A nanobody against a Phaeodactylibacter peptidyl-prolyl isomerase

The nanobody covers an aromatic hollow and its bordering strands and loops on the target, a peptidyl-prolyl cis-trans isomerase from Phaeodactylibacter. All structures and outcomes here are computed, so every statement about binding is a prediction rather than a measurement.

Target sequence: MKLKYVFAMLLGIALIACNKETDDRPDEEKILDFLAENNLTADRHESGLYYQIQTPGSSERPELTDSVTVRYKGTLLDGHVFDQTPGSSTITFPLRNLIPAWQIGIPLVGKGGEVTLYCPSNLGYGNRAVGTIPAGSVLIFEIDLVDFN

Starting nanobody: QVQLVESGGGLVQTGDSLRLSCAASGRTFSGYNVGWFRQAPGKERELVAAISWDGGSTYYADFAKGRFTISRDNAKNMLYLRMSSLKPEDTAVYYCAATPAVSQRFGSEFFEYWGQGTQVTVSS

Folding the sequences together gives this model.
């Protein structure tokens, strides 16, 4: 016994639109709100990069002409992991080839250093979508600087 | 982790064309710059061509310019190398390789993830 109402027949009324609000806050405001909401602190670099040093490492700092060997994890503000080194694996890059946030942020520590970067989009990928990263995304990188030369 | 598998190699004659394919699994190519390398017996592995994560930039080694075309299809998770006017000097194992998009420049010889390779042999 099936009663499909007159309702199905009568109303082509309003479908509930699933409407996702865009987040129009400036990237710096998004970072500061994230830090406050999570009881985190960070320092601000003059470029607009925010960072927190967990371990300063050795006194020497990488220069732009060096290659850096890192372990890292990249997340969006909502906690989505978009990239990371697996397990204890490391990866080596010429520092000059990396996004601005890394060129600025990695030299804040030395060998054995650990730093978290909170990156406004202009220091990351800007208004371009990358893999699972939406355009205009703020990025969080947790980076262990294992070595450089 | 991204896993890469090459296909499309084989034995061809001088002047022939061949298309190599590389399939990615485990992760999508869309977050990676990708490229083709080759290694002939007794020689160092060398970059053939590379293409950025969004397909907007390409790089070709001098020997590949005008003969080889790199392309990617992010929806199918595929990388391709179309090779034309093949010469015996092109005989090598061809490798697909990938590096994360945090590396904004490519054409440098640094790539982290590698396939196992496919043999291309060009007979005279």
């Amino acid at each position: 016994m099936k009663l499909k109402y007159v309702f199905a027949m009568l109303l082509g009324i309003a479908l509930i639109a699933c409407n996702k609000e865009t987040d129009d806050r400036p990237d710096e405001e998004k970072i500061l709100d994230f830090l406050a909401e999570n009881n985190l602190t960070a320092d601000r670099h003059e470029s607009g990069l925010y960072y927190q040093i967990q371990t300063p490492g050795s006194s020497e700092r990488p220069e732009l002409t060096d290659s850096v060997t890192v372990r890292y994890k990249g997340t969006l503000l909502d906690g989505h992991v978009f990239d990371q080194t697996p397990g204890s694996s490391t990866i080596t890059f010429p520092l000059r080839n990396l996004i601005p946030a890394w060129q600025i942020g990695i030299p804040l520590v030395g060998k054995g250093g650990e730093v978290t970067l909170y990156c406004p989009s202009n220091l990351g990928y800007g208004n371009r979508a990358v893999g699972t990263i939406p355009a205009g995304s703020v990025l969080i990188f947790e980076i262990d600087l294992v070595d450089f030369n | 982790q991204v896993q890469l598998v090459e296909s499309g190699g084989g034995l061809v004659q001088t002047g022939d064309s061949l298309r190599l394919s590389c399939a990615a699994s485990g992760r999508t190519f869309s977050g990676y710059n990708v490229g083709w390398f080759r290694q002939a017996p007794g020689k160092e592995r060398e970059l053939v061509a590379a293409i950025s994560w969004d397909g907007g930039s390409t790089y070709y080694a001098d020997f590949a310019k005008g003969r080889f075309t790199i392309s990617r299809d992010n929806a199918k998770n595929m990388l391709y190398l179309r090779m034309s006017s093949l010469k015996p000097e092109d005989t090598a194992v061809y490798y697909c390789a990938a590096t994360p998009a945090v590396s904004q420049r490519f054409g440098s010889e640094f790539f982290e993830y590698w396939g196992q390779g496919t043999q291309v042999t060009v007979s005279s």

Numbering is sequential along each chain, with no antibody scheme. Replacements are always in the binder, and each mutant is built on and compared with the baseline, the best design so far.

Which way does predicted affinity move with F106I/E112Y? Upward, and this mutant becomes the baseline. Both positions are in CDR3. Residue 106 has no steady contact before or after, while Tyr112 rests on the target's Ile91, as the glutamate did. An aromatic ring may suit that nonpolar neighbour better than a charge, though the replacements are not tested separately.

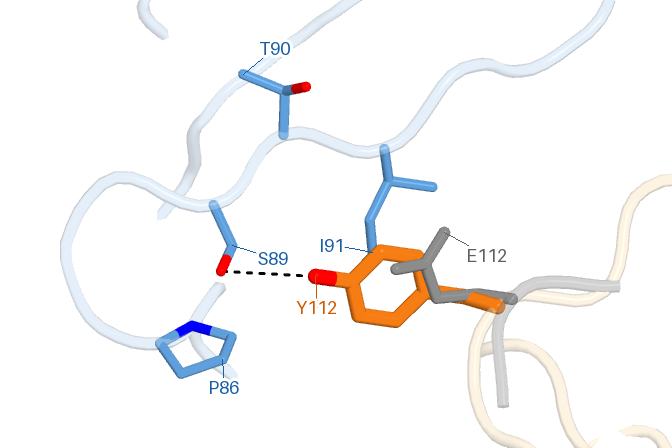
E112Y near the target's Thr90 and Ile91, with the old side chain gray, the new one orange and target residues blue. In every panel, a dashed line is a polar contact in that particular model; only those that persist from model to model count as bonds in the text.

Is T99L/P100A/R105E/F110Y predicted to hurt the interaction? Yes, badly, and the baseline stays. In the baseline's CDR3, Thr99 grazes the target's Phe93 and Pro100 lies against it, while Arg105 and Phe110 meet the target's Asn97 and Pro94, respectively. The mutant cannot be placed reliably on the target, so no new contacts explain the loss. Removing the proline might loosen the loop.

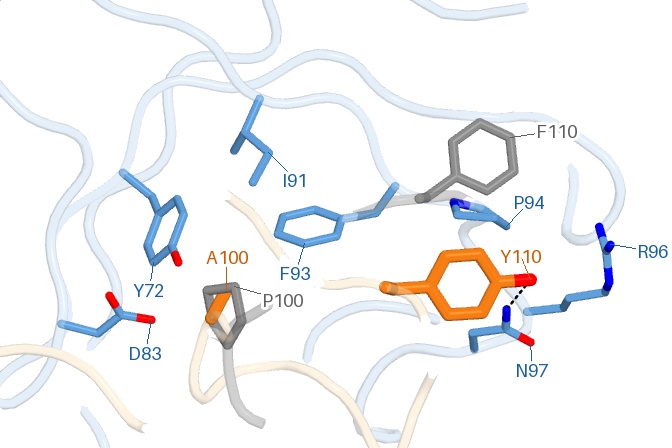
P100A and F110Y with the target's Ile91, Phe93 and Pro94.

What does S103V/Q104I do to modelled affinity? It reduces it sharply, and the mutant is dropped. In the baseline, Ser103 touches the target's Phe93, while Gln104 shares a backbone hydrogen bond with the target's Asn97 and leans on its Ile99. No trustworthy bound arrangement emerges. Adjacent side chains that branch close to the backbone may strain this part of CDR3.

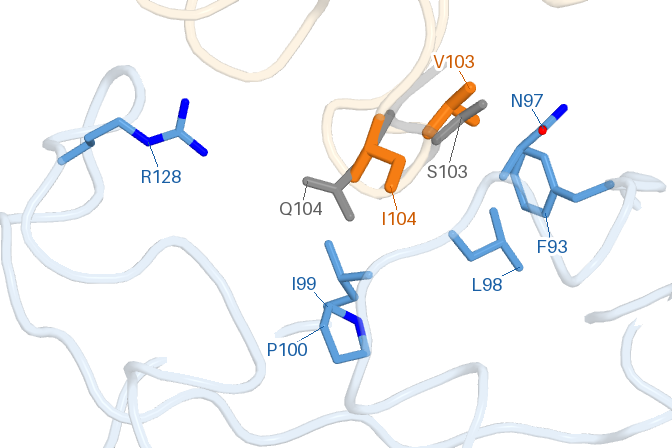
S103V and Q104I with the target's Phe93, Asn97 and Ile99.

Is predicted binding gained or reduced with G31K/A101V/Q104S/Y112N? Neither; it is about level, and the baseline stands. Where glycine made little contact, Lys31 in CDR1 hydrogen-bonds to the backbone of the target's Phe82. Val101 keeps the target's Tyr125 and adds its Val130. Ser104 stays bonded to the target's Asn97 but leaves its Ile99, and Asn112 adds a bond to the target's Thr92 backbone. However, the binder's Ser30 and Val102 lose hydrogen bonds to the target's Gly131 and Tyr125, so gains and losses may cancel.

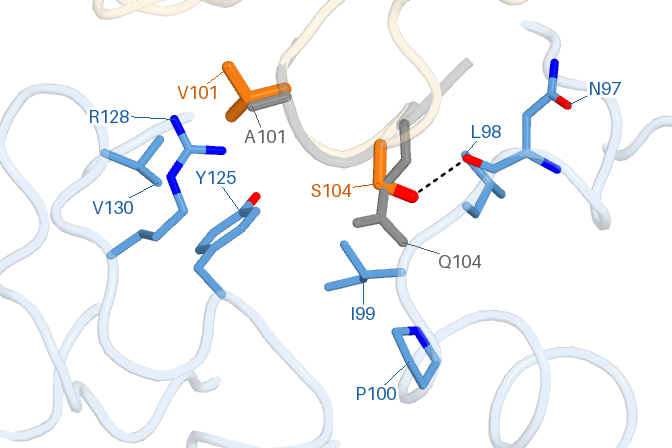
Q104S and A101V with the target's Asn97, Ile99, Tyr125 and Val130.

What is the computed verdict on V102F/Q104I? Strongly detrimental, so neither replacement is kept. Like the valine, Phe102 sits in the hollow against the target's Phe93 and Trp102. It gives up the target's Phe141 but adds packing on its Tyr72, Leu98, Ile99 and Tyr125. Ile104 keeps the backbone bond to the target's Asn97 but no longer leans on its Ile99. These contacts hardly explain so large a fall, but Q104I now appears in two poor mutants, making it the suspect.

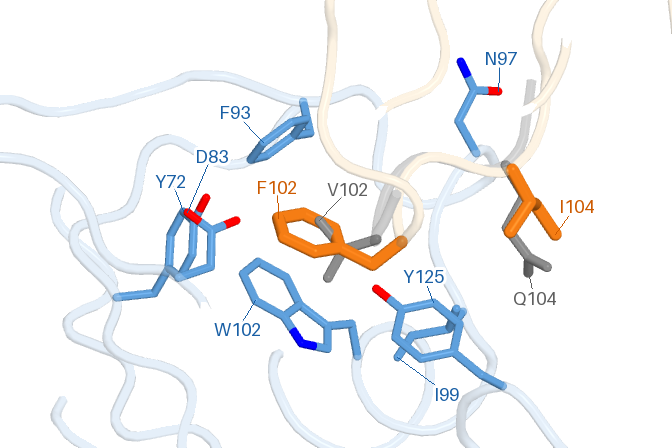
V102F and Q104I with the target's Tyr72, Phe93, Asn97 and Trp102.

After S30A/A101R/V102I, does predicted binding go down? Yes, steeply, and the baseline is unchanged. The baseline's Ser30 bonds to the target's Gly131 backbone, Ala101 touches the target's Tyr125, and Val102 occupies the hollow. The mutant's placement is too uncertain to read contacts from. A long, charged arginine may fit poorly beside the aromatic lining, but it is not tested alone.

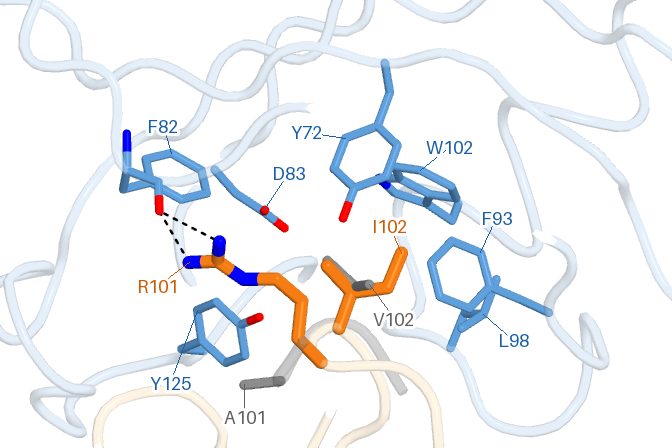
V102I and A101R with the target's Phe93, Trp102 and Tyr125.

In which direction does W53Y/G107D move modelled affinity? Upward, giving a new baseline. In CDR2, Trp53 spanned the target's Arg128, Ala129 and Val130, whereas Tyr53 rests only on Val130. CDR3 position 107 stays out of steady contact. The binder's Arg105 is no longer close to the target's Arg96, which may ease repulsion between like charges, though the cause of the gain is uncertain.

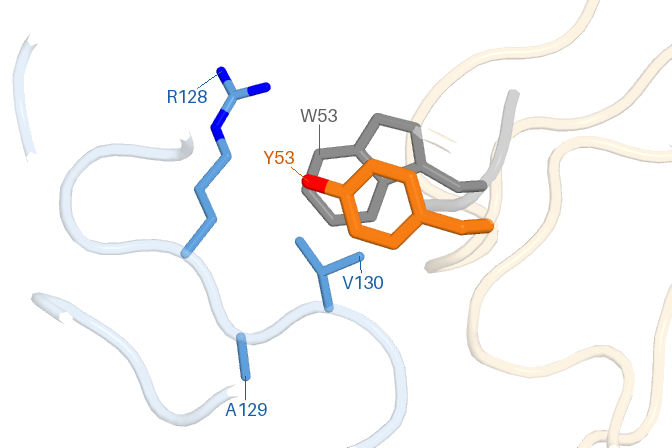
W53Y with the target's Arg128, Ala129 and Val130.

Is Y53Q/S103Y/Y112F/Y113L likely to hurt the interaction? Yes, it is predicted to, and the mutant is set aside. Gln53 still touches the target's Val130, and Tyr103 extends from the target's Phe93 to its Pro94, Asn97 and Leu98. However, Phe112 keeps only the target's Ile91, losing the tyrosine's contacts with its Thr92 and Phe93, including a hydrogen bond. Leu113 lets go of the target's Ile91. The losses along this strand may outweigh the added packing.

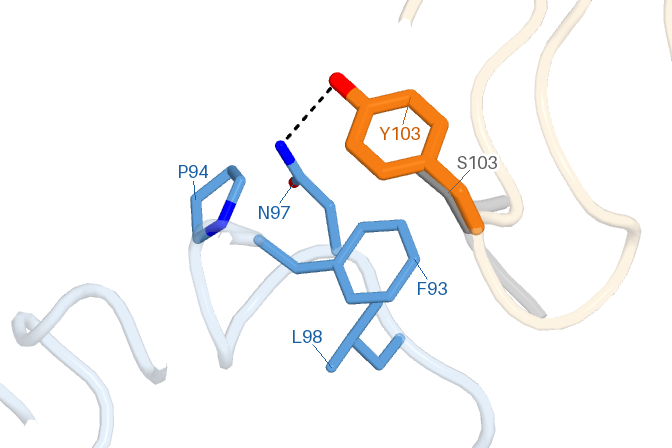
S103Y with the target's Phe93, Pro94, Asn97 and Leu98.

What does G31D/R105V do to predicted affinity? It lowers it, so the baseline holds. Gly31 only brushed the target's Val130 and Gly131, whereas Asp31 hydrogen-bonds to the target's Thr132 backbone. Val105 touches the target's Asn97, as arginine did. The contacts show no clear reason for the decline, although shielding a carboxylate from water can cost more than a hydrogen bond repays.

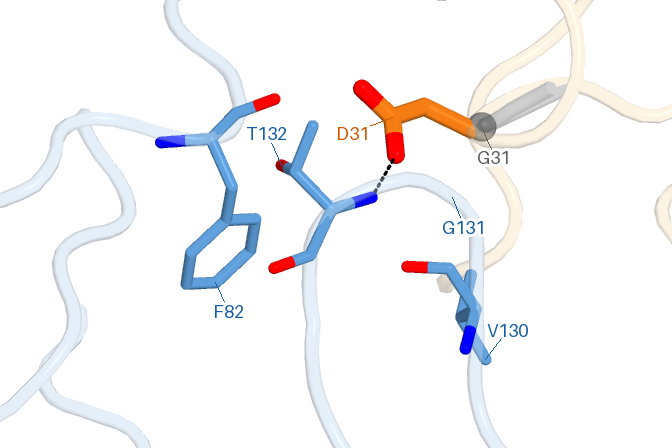
G31D with the target's Phe82, Val130, Gly131 and Thr132.

Does R27N/S30Q gain or lose binding in the prediction? Neither, and it is not carried forward. In CDR1, Arg27 by now only skims the target's Asp83 and Gln84, and Asn27 has no steady partner. Gln30 trades serine's backbone bond with the target's Gly131 for packing against it. Neither original side chain appears essential here.

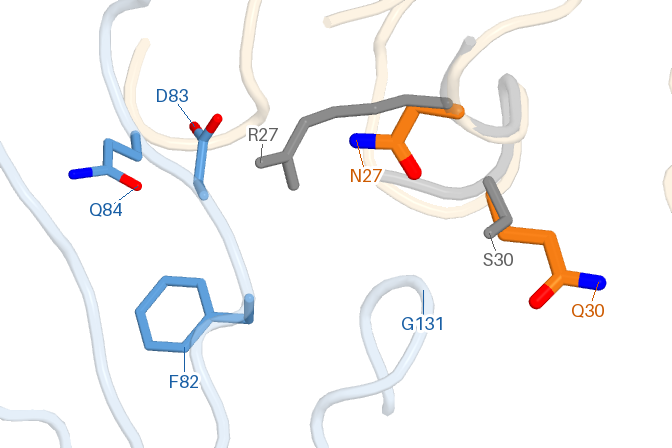
R27N and S30Q with the target's Asp83, Gln84 and Gly131.

And the computed verdict on S30G/V102F/F110D/Y112P? Beneficial, and this is the new baseline. Gly30 keeps the backbone bond to the target's Gly131. Phe102 preserves valine's contacts and adds packing on the target's Tyr72, Leu98, Ile99 and Tyr125. Asp110 stays on the target's Pro94, and Pro112 retains the target's Ile91 and Phe93 but loses its Thr92. The binder's Thr28 and Tyr32 also gain contacts. A better-filled hollow is a plausible contributor, and the result strengthens the suspicion that Q104I caused the earlier fall with V102F.

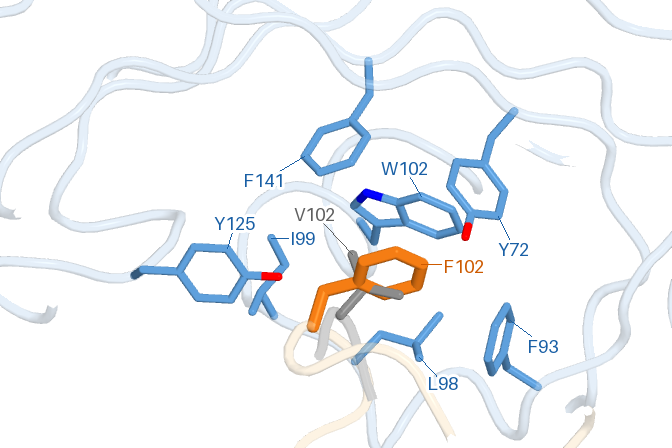
V102F among the target's Tyr72, Phe93, Leu98, Ile99, Trp102, Tyr125 and Phe141.

With G31L/N33H/S103V, does modelled binding go down? No, it goes up, and the mutant becomes the baseline. Leu31 nestles against the target's Phe82, Val130 and Ile133, a nonpolar patch that glycine left nearly untouched. Position 33 remains without steady contact, and Val103 meets the target's Phe93, as serine did. The binder's Asp110 gains a hydrogen bond to the target's Asn97, while its Phe102 loses the target's Phe141. Leucine may suit this patch better than the lysine or aspartate tried before, though it shares the credit.

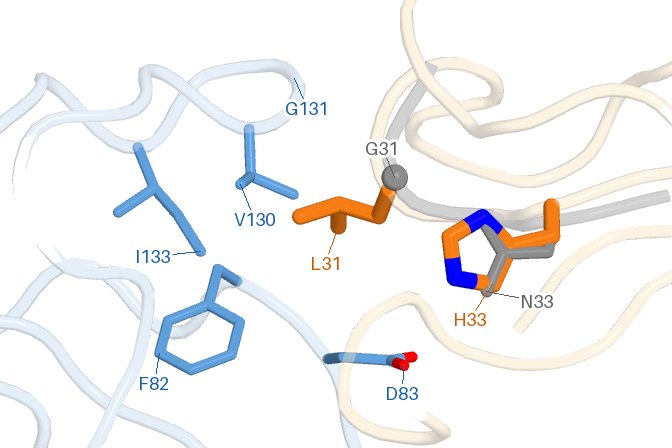
G31L and N33H with the target's Phe82, Val130 and Ile133.

Where does Y53A/Y113R take predicted affinity? Downward, and it is discarded. Ala53 scarcely reaches the target's Val130, which tyrosine covered, and Arg113 is as peripheral as the tyrosine it replaces. The binder's Tyr32 and Arg105 also lose hold of the target's Asp83 and Asn97. Along with the glutamine result, this suggests position 53 prefers a ring, although position 113 changes in both mutants.

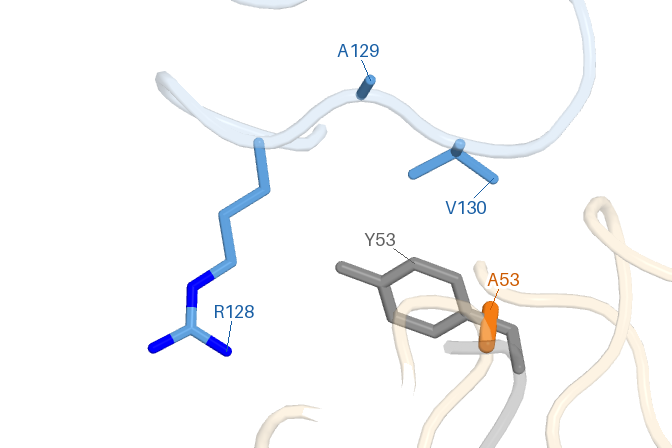
Y53A with the target's Arg128, Ala129 and Val130.

Is G30L/P100F expected to hurt the interaction? Yes, severely, so the baseline remains. Leu30 touches the target's Gly131 without glycine's backbone bond. Phe100 keeps the target's Phe93 and adds its Ile91, but the binder's Leu31, Tyr32 and Pro112 come away from the target's Phe82, Asp83 and Ile91, respectively. Both mutants lacking Pro100 fare very poorly, which hints that its rigid ring shapes CDR3.

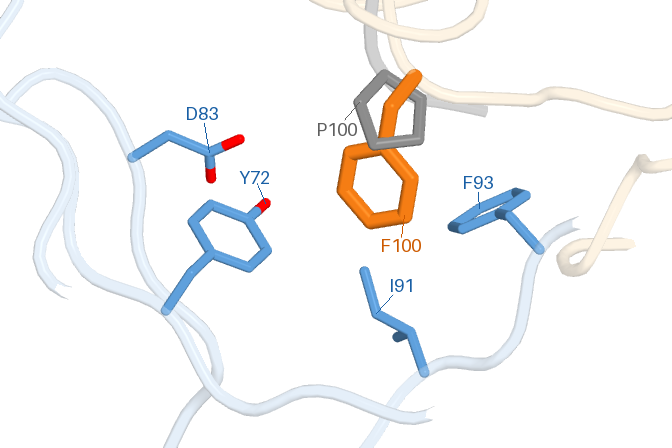
P100F with the target's Tyr72, Asp83, Ile91 and Phe93.

What does V103Y/Q104H/R105N/Y113Q do to computed affinity? It reduces it greatly, and the mutant is not kept. Tyr103 spreads beyond the target's Phe93 onto its Asn97 and Leu98. His104 adds a bond to the target's Arg96 backbone but loses glutamine's packing on its Ile99. Asn105 releases the target's Asn97, while Gln113 settles on the target's Ile91. The added contacts may come at the cost of loop fit, but the size of the loss is unexplained.

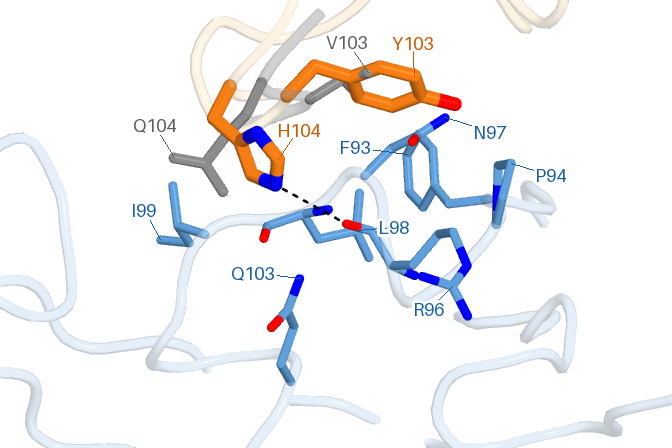
Q104H and V103Y with the target's Phe93, Arg96, Asn97, Leu98 and Ile99.

The best design overall carries S30G/G31L/N33H/W53Y/V102F/S103V/F106I/G107D/F110D/E112P. It is predicted to bind far better than the start, with a confidently modelled interface.

Final nanobody: QVQLVESGGGLVQTGDSLRLSCAASGRTFGLYHVGWFRQAPGKERELVAAISYDGGSTYYADFAKGRFTISRDNAKNMLYLRMSSLKPEDTAVYYCAATPAFVQRIDSEDFPYWGQGTQVTVSS

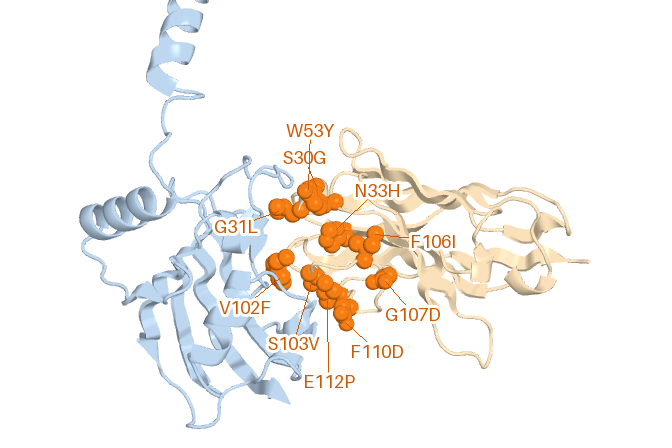
The whole final complex, with the target pale blue, the binder pale orange and the side chains that differ from the start as orange spheres.

What does this target want from a binder? Most replacements come in groups, so the lessons are inferences. The predictions favor a CDR3 that puts Phe102 in the aromatic hollow, with backbone hydrogen bonds to the target's Ile99 and Tyr125. Around it, they favor Pro100 and a compact residue at 103 on the target's Phe93, Gln104 and Arg105 along the target's Asn97, and proline at 112 over the target's Ile91. In CDR1 and CDR2, they favor Gly30 bonded to the target's Gly131, leucine at 31 on the nonpolar patch, and tyrosine at 53 on the target's Val130.

The predictions lean against replacing the binder's Pro100, Arg105 or Tyr113, and against arginine at 101, tyrosine at 103, and isoleucine or histidine at 104. Extra contacts alone do not reliably improve predicted binding.